# Nanobody variants against a Barstar family protein

The nanobody covers a mostly helical surface toward the C-terminus of its target, a Barstar family protein. Leucines and alanines lie there among charged side chains, with a short loop at one edge.

Target: MATEYILDGTRITSLETFYDEISRVVIPGHQWGRNLDALNDILRGGFGTPDEGFTIRWTHSAASKEKLSYSETARQLEARLERCHPSNRENVLQKLADARAHVGPTVFDWLDEIISDHGPNGIQRVSNVRLLLE

Starting nanobody: QVQLQESGGGLVQPGGSLRLSCAASGFTSNIIIMYWVRQAPGEGREWVSVIIVDTGNTYYADSVKGRFTIARDNVKNTLYLLMDSLKSDDTAVYYCAAVVIPTRGYRAATHWGQGTQVTVSS

Here is the predicted structure of the unmutated complex.
């Protein structure tokens, strides 16, 4: 019987609140890096999630998608400028400019892609993670 | 189309100061980000500093924090780099860049100046 985690999309208004909901719902009682690379580790099952796989049911995902759109994407990219490797800074500036122009992927798209990569059509499909957007 | 022209480079002793200018002309209303990079002989490009035009937020490479200040004059459409406490390691060609939004949903485009030489000689 597959474990199911319910993310309430009305509680997710930024990347940081998405991380809060992962902490509260998916890995309660565990400390983690609170970054996109660490999210991959959680999806692989290394933080107490089932090794055999699990489902993430993201309810009210349209509300999350609206809040995690281009304004939030620009905010995240701008915060990355000083922290990223110097060789990546021009690329980050290009992505930031794209987000301010409302083109390219959003934070919601980043999360969807990361989680879906662990699903049946992803490179990391052995994790056996299902994402349901409702 | 945006055109960028740098000026203000020159020879200076260690500990000295310079102000670089980058005059933007042409269709400047769509500039959203301006920044400086530098390139020493035989080296790759090094990002130096950036200003986000609409918010005025500024960011700096660790190597220049506390010594360099980026600023923009919106009336003159001119970007500045105020360089204090210069070191021999600051010797490079300094390039100005501007990122503009096209009028359609295309990707933003980066425009470059031709560069200005800064030489810090002990």

All structures and effects here come from a predictive model, and none is measured. Numbering is sequential along each chain and follows no antibody scheme.

At the start, binder I32, I33, Y35 and V99 cover a nonpolar patch formed by target L93, L96 and A97. Around it, binder R45, D54, K65 and R107 form salt bridges with target E90, R100, E82 and D98, respectively. Each trial modifies the incumbent, the best design so far, and is compared with it.

## Trial 1: N57M+G105V+Y106L

The predicted effect of N57M+G105V+Y106L is neutral, so the start remains the incumbent. In CDR2, methionine gives up the hydrogen bond from N57 to target E78. In CDR3, position 105 stays free of steady contact, while L106 rests against target V103, which tyrosine only grazes. Gains and losses may cancel.

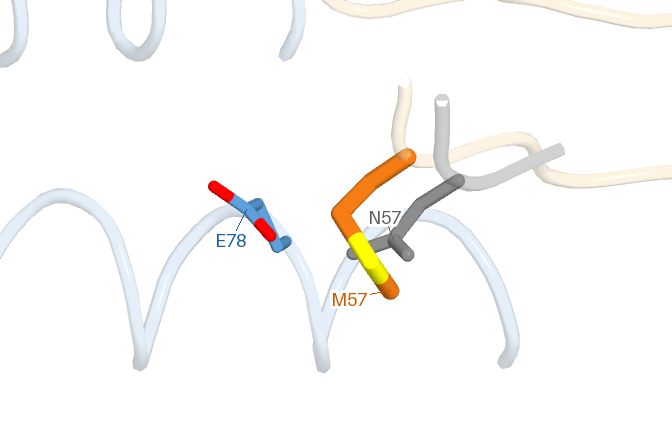
N57M beside target E78, with the old side chain gray, the new one orange and the target blue. Only one of the repeated predictions is pictured each time, with dashes for its possible hydrogen bonds; only those that persist from model to model count as bonds in the text.

## Trial 2: Y35K+G105L+R107N

Y35K+G105L+R107N has a strongly negative predicted effect. The variant cannot be placed reliably, so only the old contacts offer clues. Y35 in CDR1 covers target L93, R107 in CDR3 pairs with target D98, and G105 has no steady partner. Losing the ring or the salt bridge could each be costly.

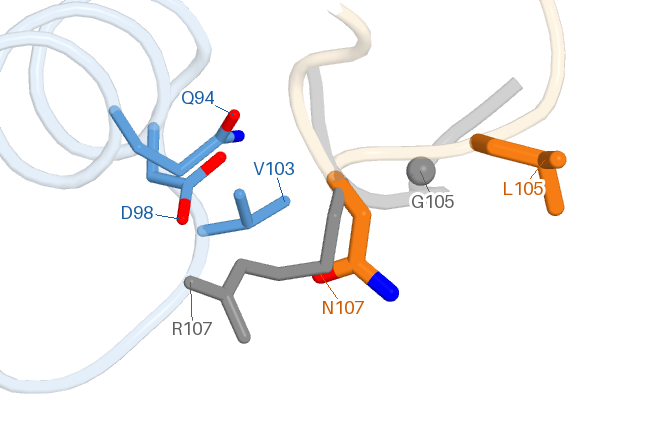
R107N and G105L laid onto the incumbent's pose, near target Q94, D98 and V103.

## Trial 3: I52R

With I52R, the nanobody is far less likely to bind, by the model. This CDR2 isoleucine lies against target R100, so arginine plausibly brings like charges together, though there is no dependable pose to confirm it.

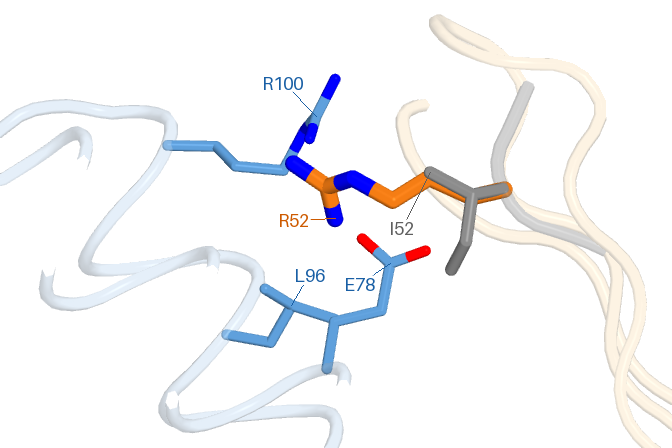
I52R laid onto the incumbent's pose, near target E78, L96 and R100.

## Trial 4: T55R

For T55R, the predicted effect is negative. The CDR2 threonine only brushes target R100, whereas arginine forms a salt bridge with target E78. However, binder I33 loses target L93, and binder Y60 and K65 lose target E82. The new charge pair may come at the expense of the wider fit.

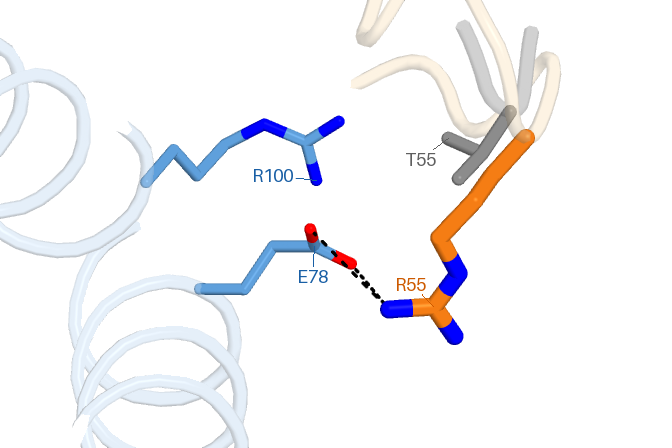
T55R with target E78 and R100.

## Trial 5: I32S+I33P+I52F

I32S+I33P+I52F leaves the modelled likelihood of binding about level and is not kept. The pose changes, though. The isoleucines of CDR1 and CDR2 cover target L93, L96, A97 and R100; now S32 skims target R44, P33 meets target G45, and F52 lies against target D41, R44 and F47. The tie therefore says little about their fit at the original site.

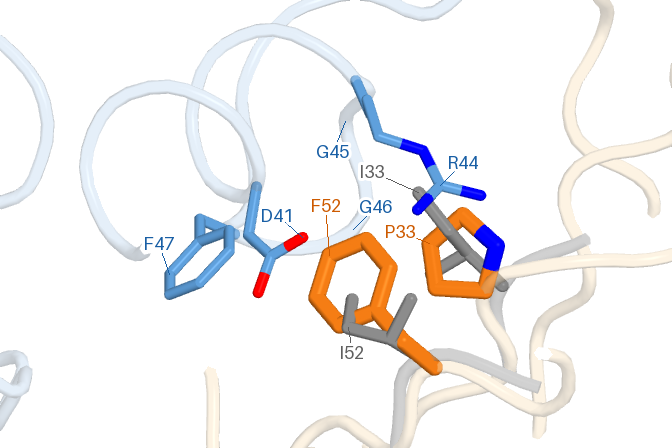
I52F and I33P near target D41, R44, G45, G46 and F47, with the old binder laid onto the new pose.

## Trial 6: I33M+Y35K+R107Y

By the model, I33M+Y35K+R107Y makes binding much less likely. No trustworthy pose emerges. The replacements alter the CDR1 side chains covering target L93, L96 and A97 and remove the CDR3 charge that pairs with target D98. Their separate costs are unknown.

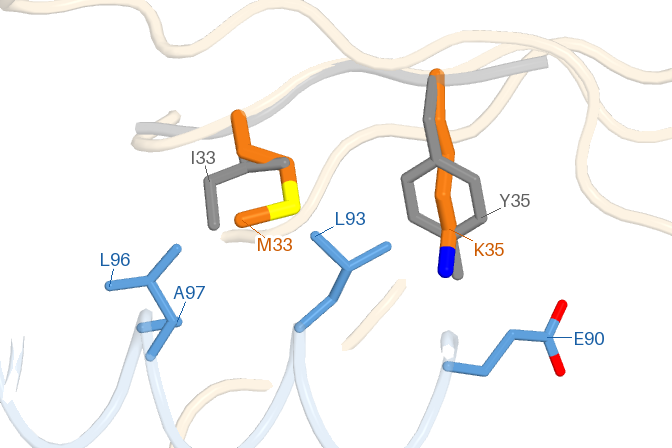
I33M and Y35K laid onto the incumbent's pose, near target E90, L93, L96 and A97.

## Trial 7: Y106V

Y106V has a positive predicted effect and gives a new incumbent. Valine only brushes target A101 and V103, much as tyrosine does V103, but neighboring binder G105 gains a backbone-to-backbone hydrogen bond with target A101. The smaller side chain may let CDR3 settle closer, apparently outweighing lost framework contacts with target E82 and E90.

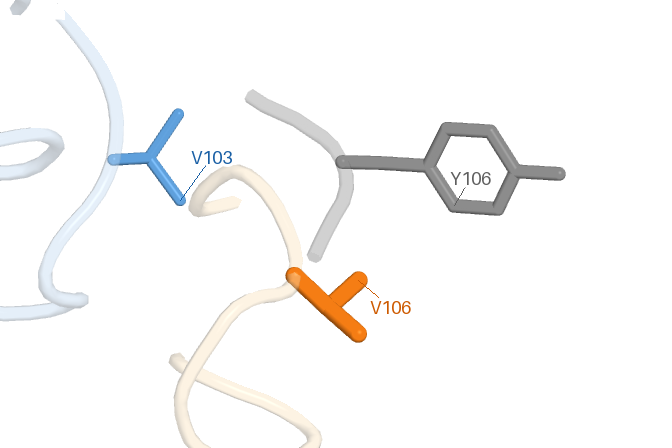
Y106V with target V103.

## Trial 8: Y59M

Y59M lowers the modelled likelihood of binding. Methionine keeps this CDR2 position against target L81 and E82 but loses both packing and a hydrogen bond with target E78. Tyrosine probably suits this mixed surface because it offers a hydroxyl as well as a ring.

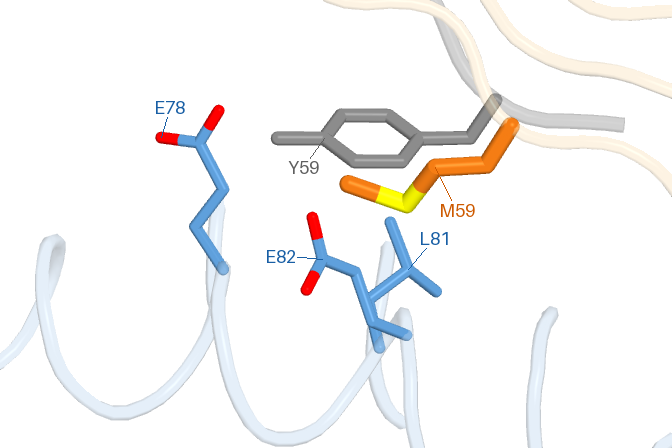
Y59M with target E78, L81 and E82.

## Trial 9: R104P

R104P makes little predicted difference and is set aside. The CDR3 arginine lies against target H102 and hydrogen-bonds to it, while proline just grazes target A101. The H102 contact seems dispensable, unless proline's rigidity compensates.

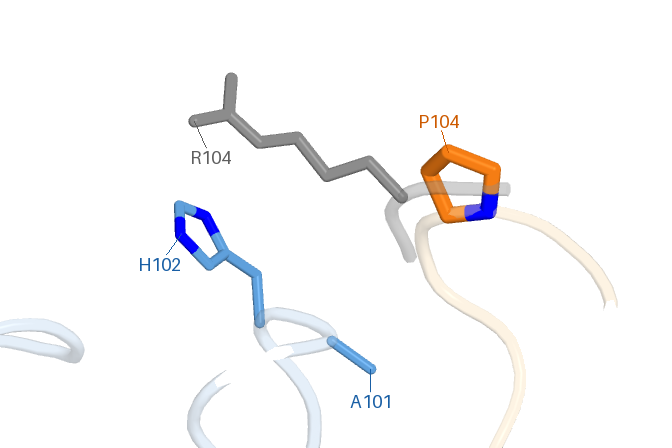
R104P with target A101 and H102.

## Trial 10: V99I

With V99I, binding is more likely by the model, and the replacement is carried forward. In the incumbent, this CDR3 valine scarcely reaches target A97. Isoleucine, one carbon larger, sits against both target L93 and A97, probably filling a gap over the nonpolar patch.

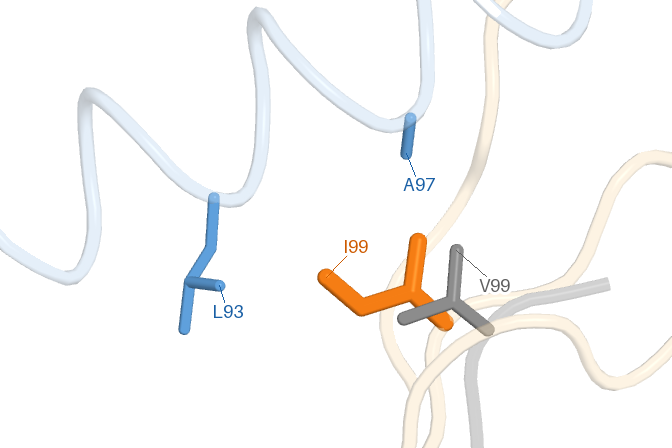
V99I with target L93 and A97.

## Trial 11: V50F

The predicted effect of V50F is strongly negative. Phenylalanine keeps this CDR2 position on target L93 and also reaches target L81, but binder Y59 loses L81 and binder Y35 loses target E90. The ring appears to crowd its neighbors away from their partners.

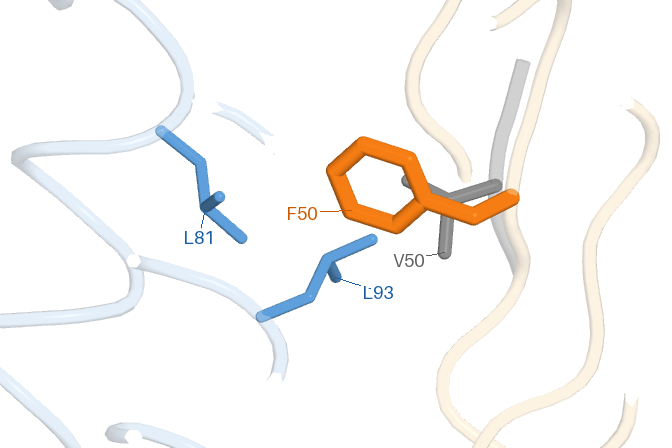
V50F with target L81 and L93.

## Trial 12: I32D+V50A+R107P

I32D+V50A+R107P is more likely to bind, by the model, and becomes the incumbent. In CDR1, D32 gives up target A97 but adds a salt bridge to target R100. The smaller A50 still reaches target L93, and P107 trades the salt bridge with target D98 for nonpolar contact with target V103. In the framework, W47 gains target L93, while Y60 and K65 regain target E82. No single replacement can take the credit.

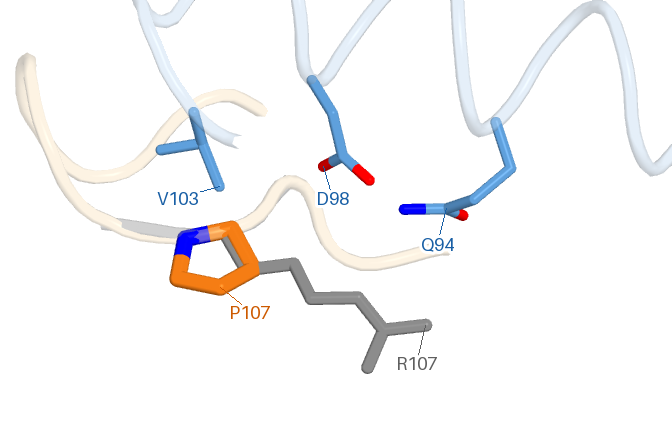
R107P with target Q94, D98 and V103.

## Trial 13: I52N

I52N sharply reduces the modelled likelihood of binding. Isoleucine now only skims target E78, L96 and R100, and asparagine does the same without L96. Binder I33 also loses target A97, and the framework releases target E82. These modest changes hardly explain so large an effect; isoleucine may help support the surrounding loops.

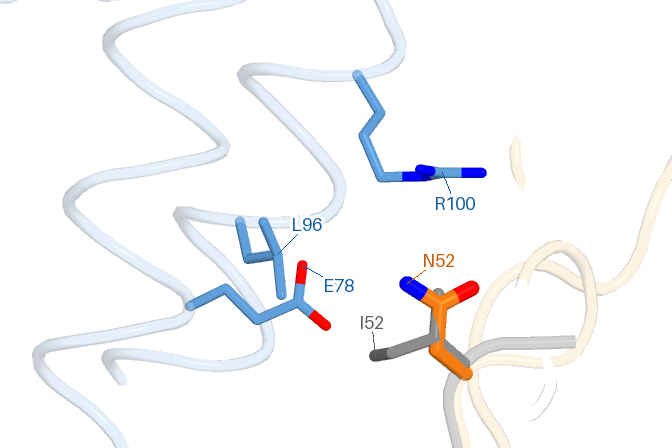
I52N with target E78, L96 and R100.

## Trial 14: D32S+I52F+R104P

For D32S+I52F+R104P, the predicted effect is negative. S32 holds target R100 by a hydrogen bond in place of a salt bridge, and P104 leaves target H102. F52 presses against target E78, L81, L96 and R100, while binder I33 loses target L96 and A97. Both crowding and the missing charge could contribute.

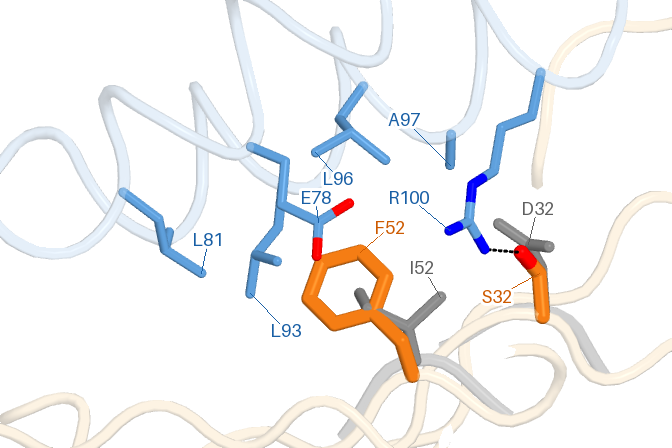
I52F and D32S with target E78, L81, L93, L96, A97 and R100.

## Trial 15: R104T

R104T is neutral in the prediction, and the incumbent stands. Threonine rests on target H102 as arginine does, again suggesting that this position needs no positive charge.

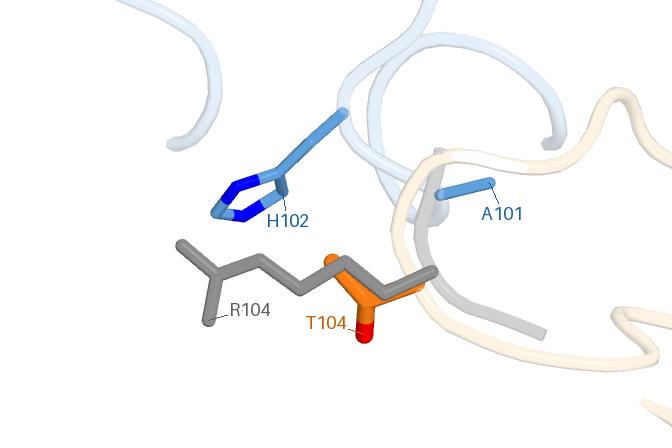
R104T with target A101 and H102.

## Trial 16: Y35K+G105A+A108L

Y35K+G105A+A108L is far less likely to bind, by the model. Its pose is uncertain. In the incumbent, Y35 hydrogen-bonds to target E90 and covers target L93, the G105 backbone bonds to target A101, and the A108 backbone bonds to target Q94 and D98. Larger side chains could disturb this close approach of CDR3, and losing the tyrosine may matter too.

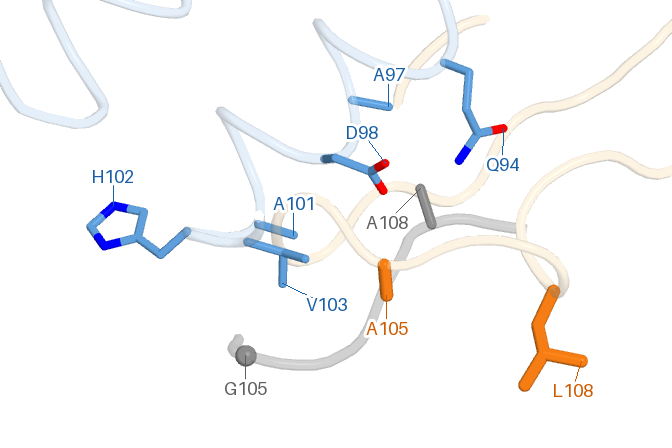
A108L and G105A laid onto the incumbent's pose, near target Q94, A97, D98, A101, H102 and V103.

## The final design

The best of the series is the trial 12 variant, carrying I32D+V50A+V99I+Y106V+R107P. By the model, it is far more likely to bind than the start, and its interface is predicted with confidence.

Final nanobody: QVQLQESGGGLVQPGGSLRLSCAASGFTSNIDIMYWVRQAPGEGREWVSAIIVDTGNTYYADSVKGRFTIARDNVKNTLYLLMDSLKSDDTAVYYCAAIVIPTRGVPAATHWGQGTQVTVSS

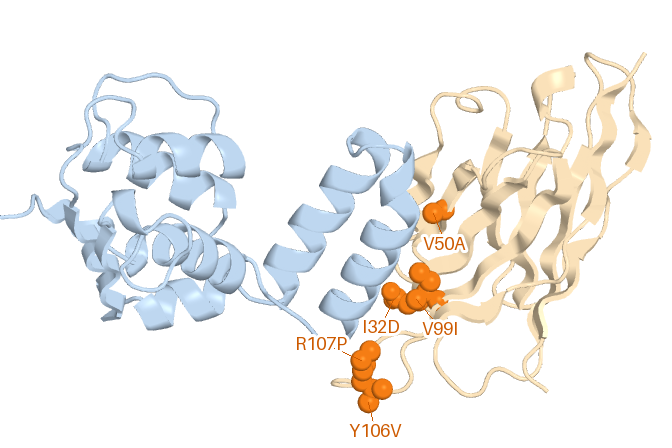
The final complex, with the target pale blue, the binder pale orange and side chains that differ from the start as orange spheres.

## What this target wants from a binder

The predictions favor snug nonpolar cover over target L93, L96 and A97, supplied by binder I33, Y35, W47, A50 and I99. Size matters: isoleucine is preferred to valine at 99, while position 50 does best small.

Around that core, the favored design matches the target's polar groups. Binder D32 and D54 face target R100, binder R45 and K65 face target E90 and E82, and binder Y59 hydrogen-bonds to target E78. CDR3 bonds through its backbone at G105 and A108, with valine preferred to tyrosine at 106. Position 104 tolerates varied side chains.

In the binder, the predictions disfavor a bulky ring at 50, arginine or asparagine at 52, arginine at 55 and methionine at 59. Every variant containing Y35K also fares very poorly, although that replacement is never tested alone. An added contact seems to be worth little if it displaces the neighbors that already hold the interface.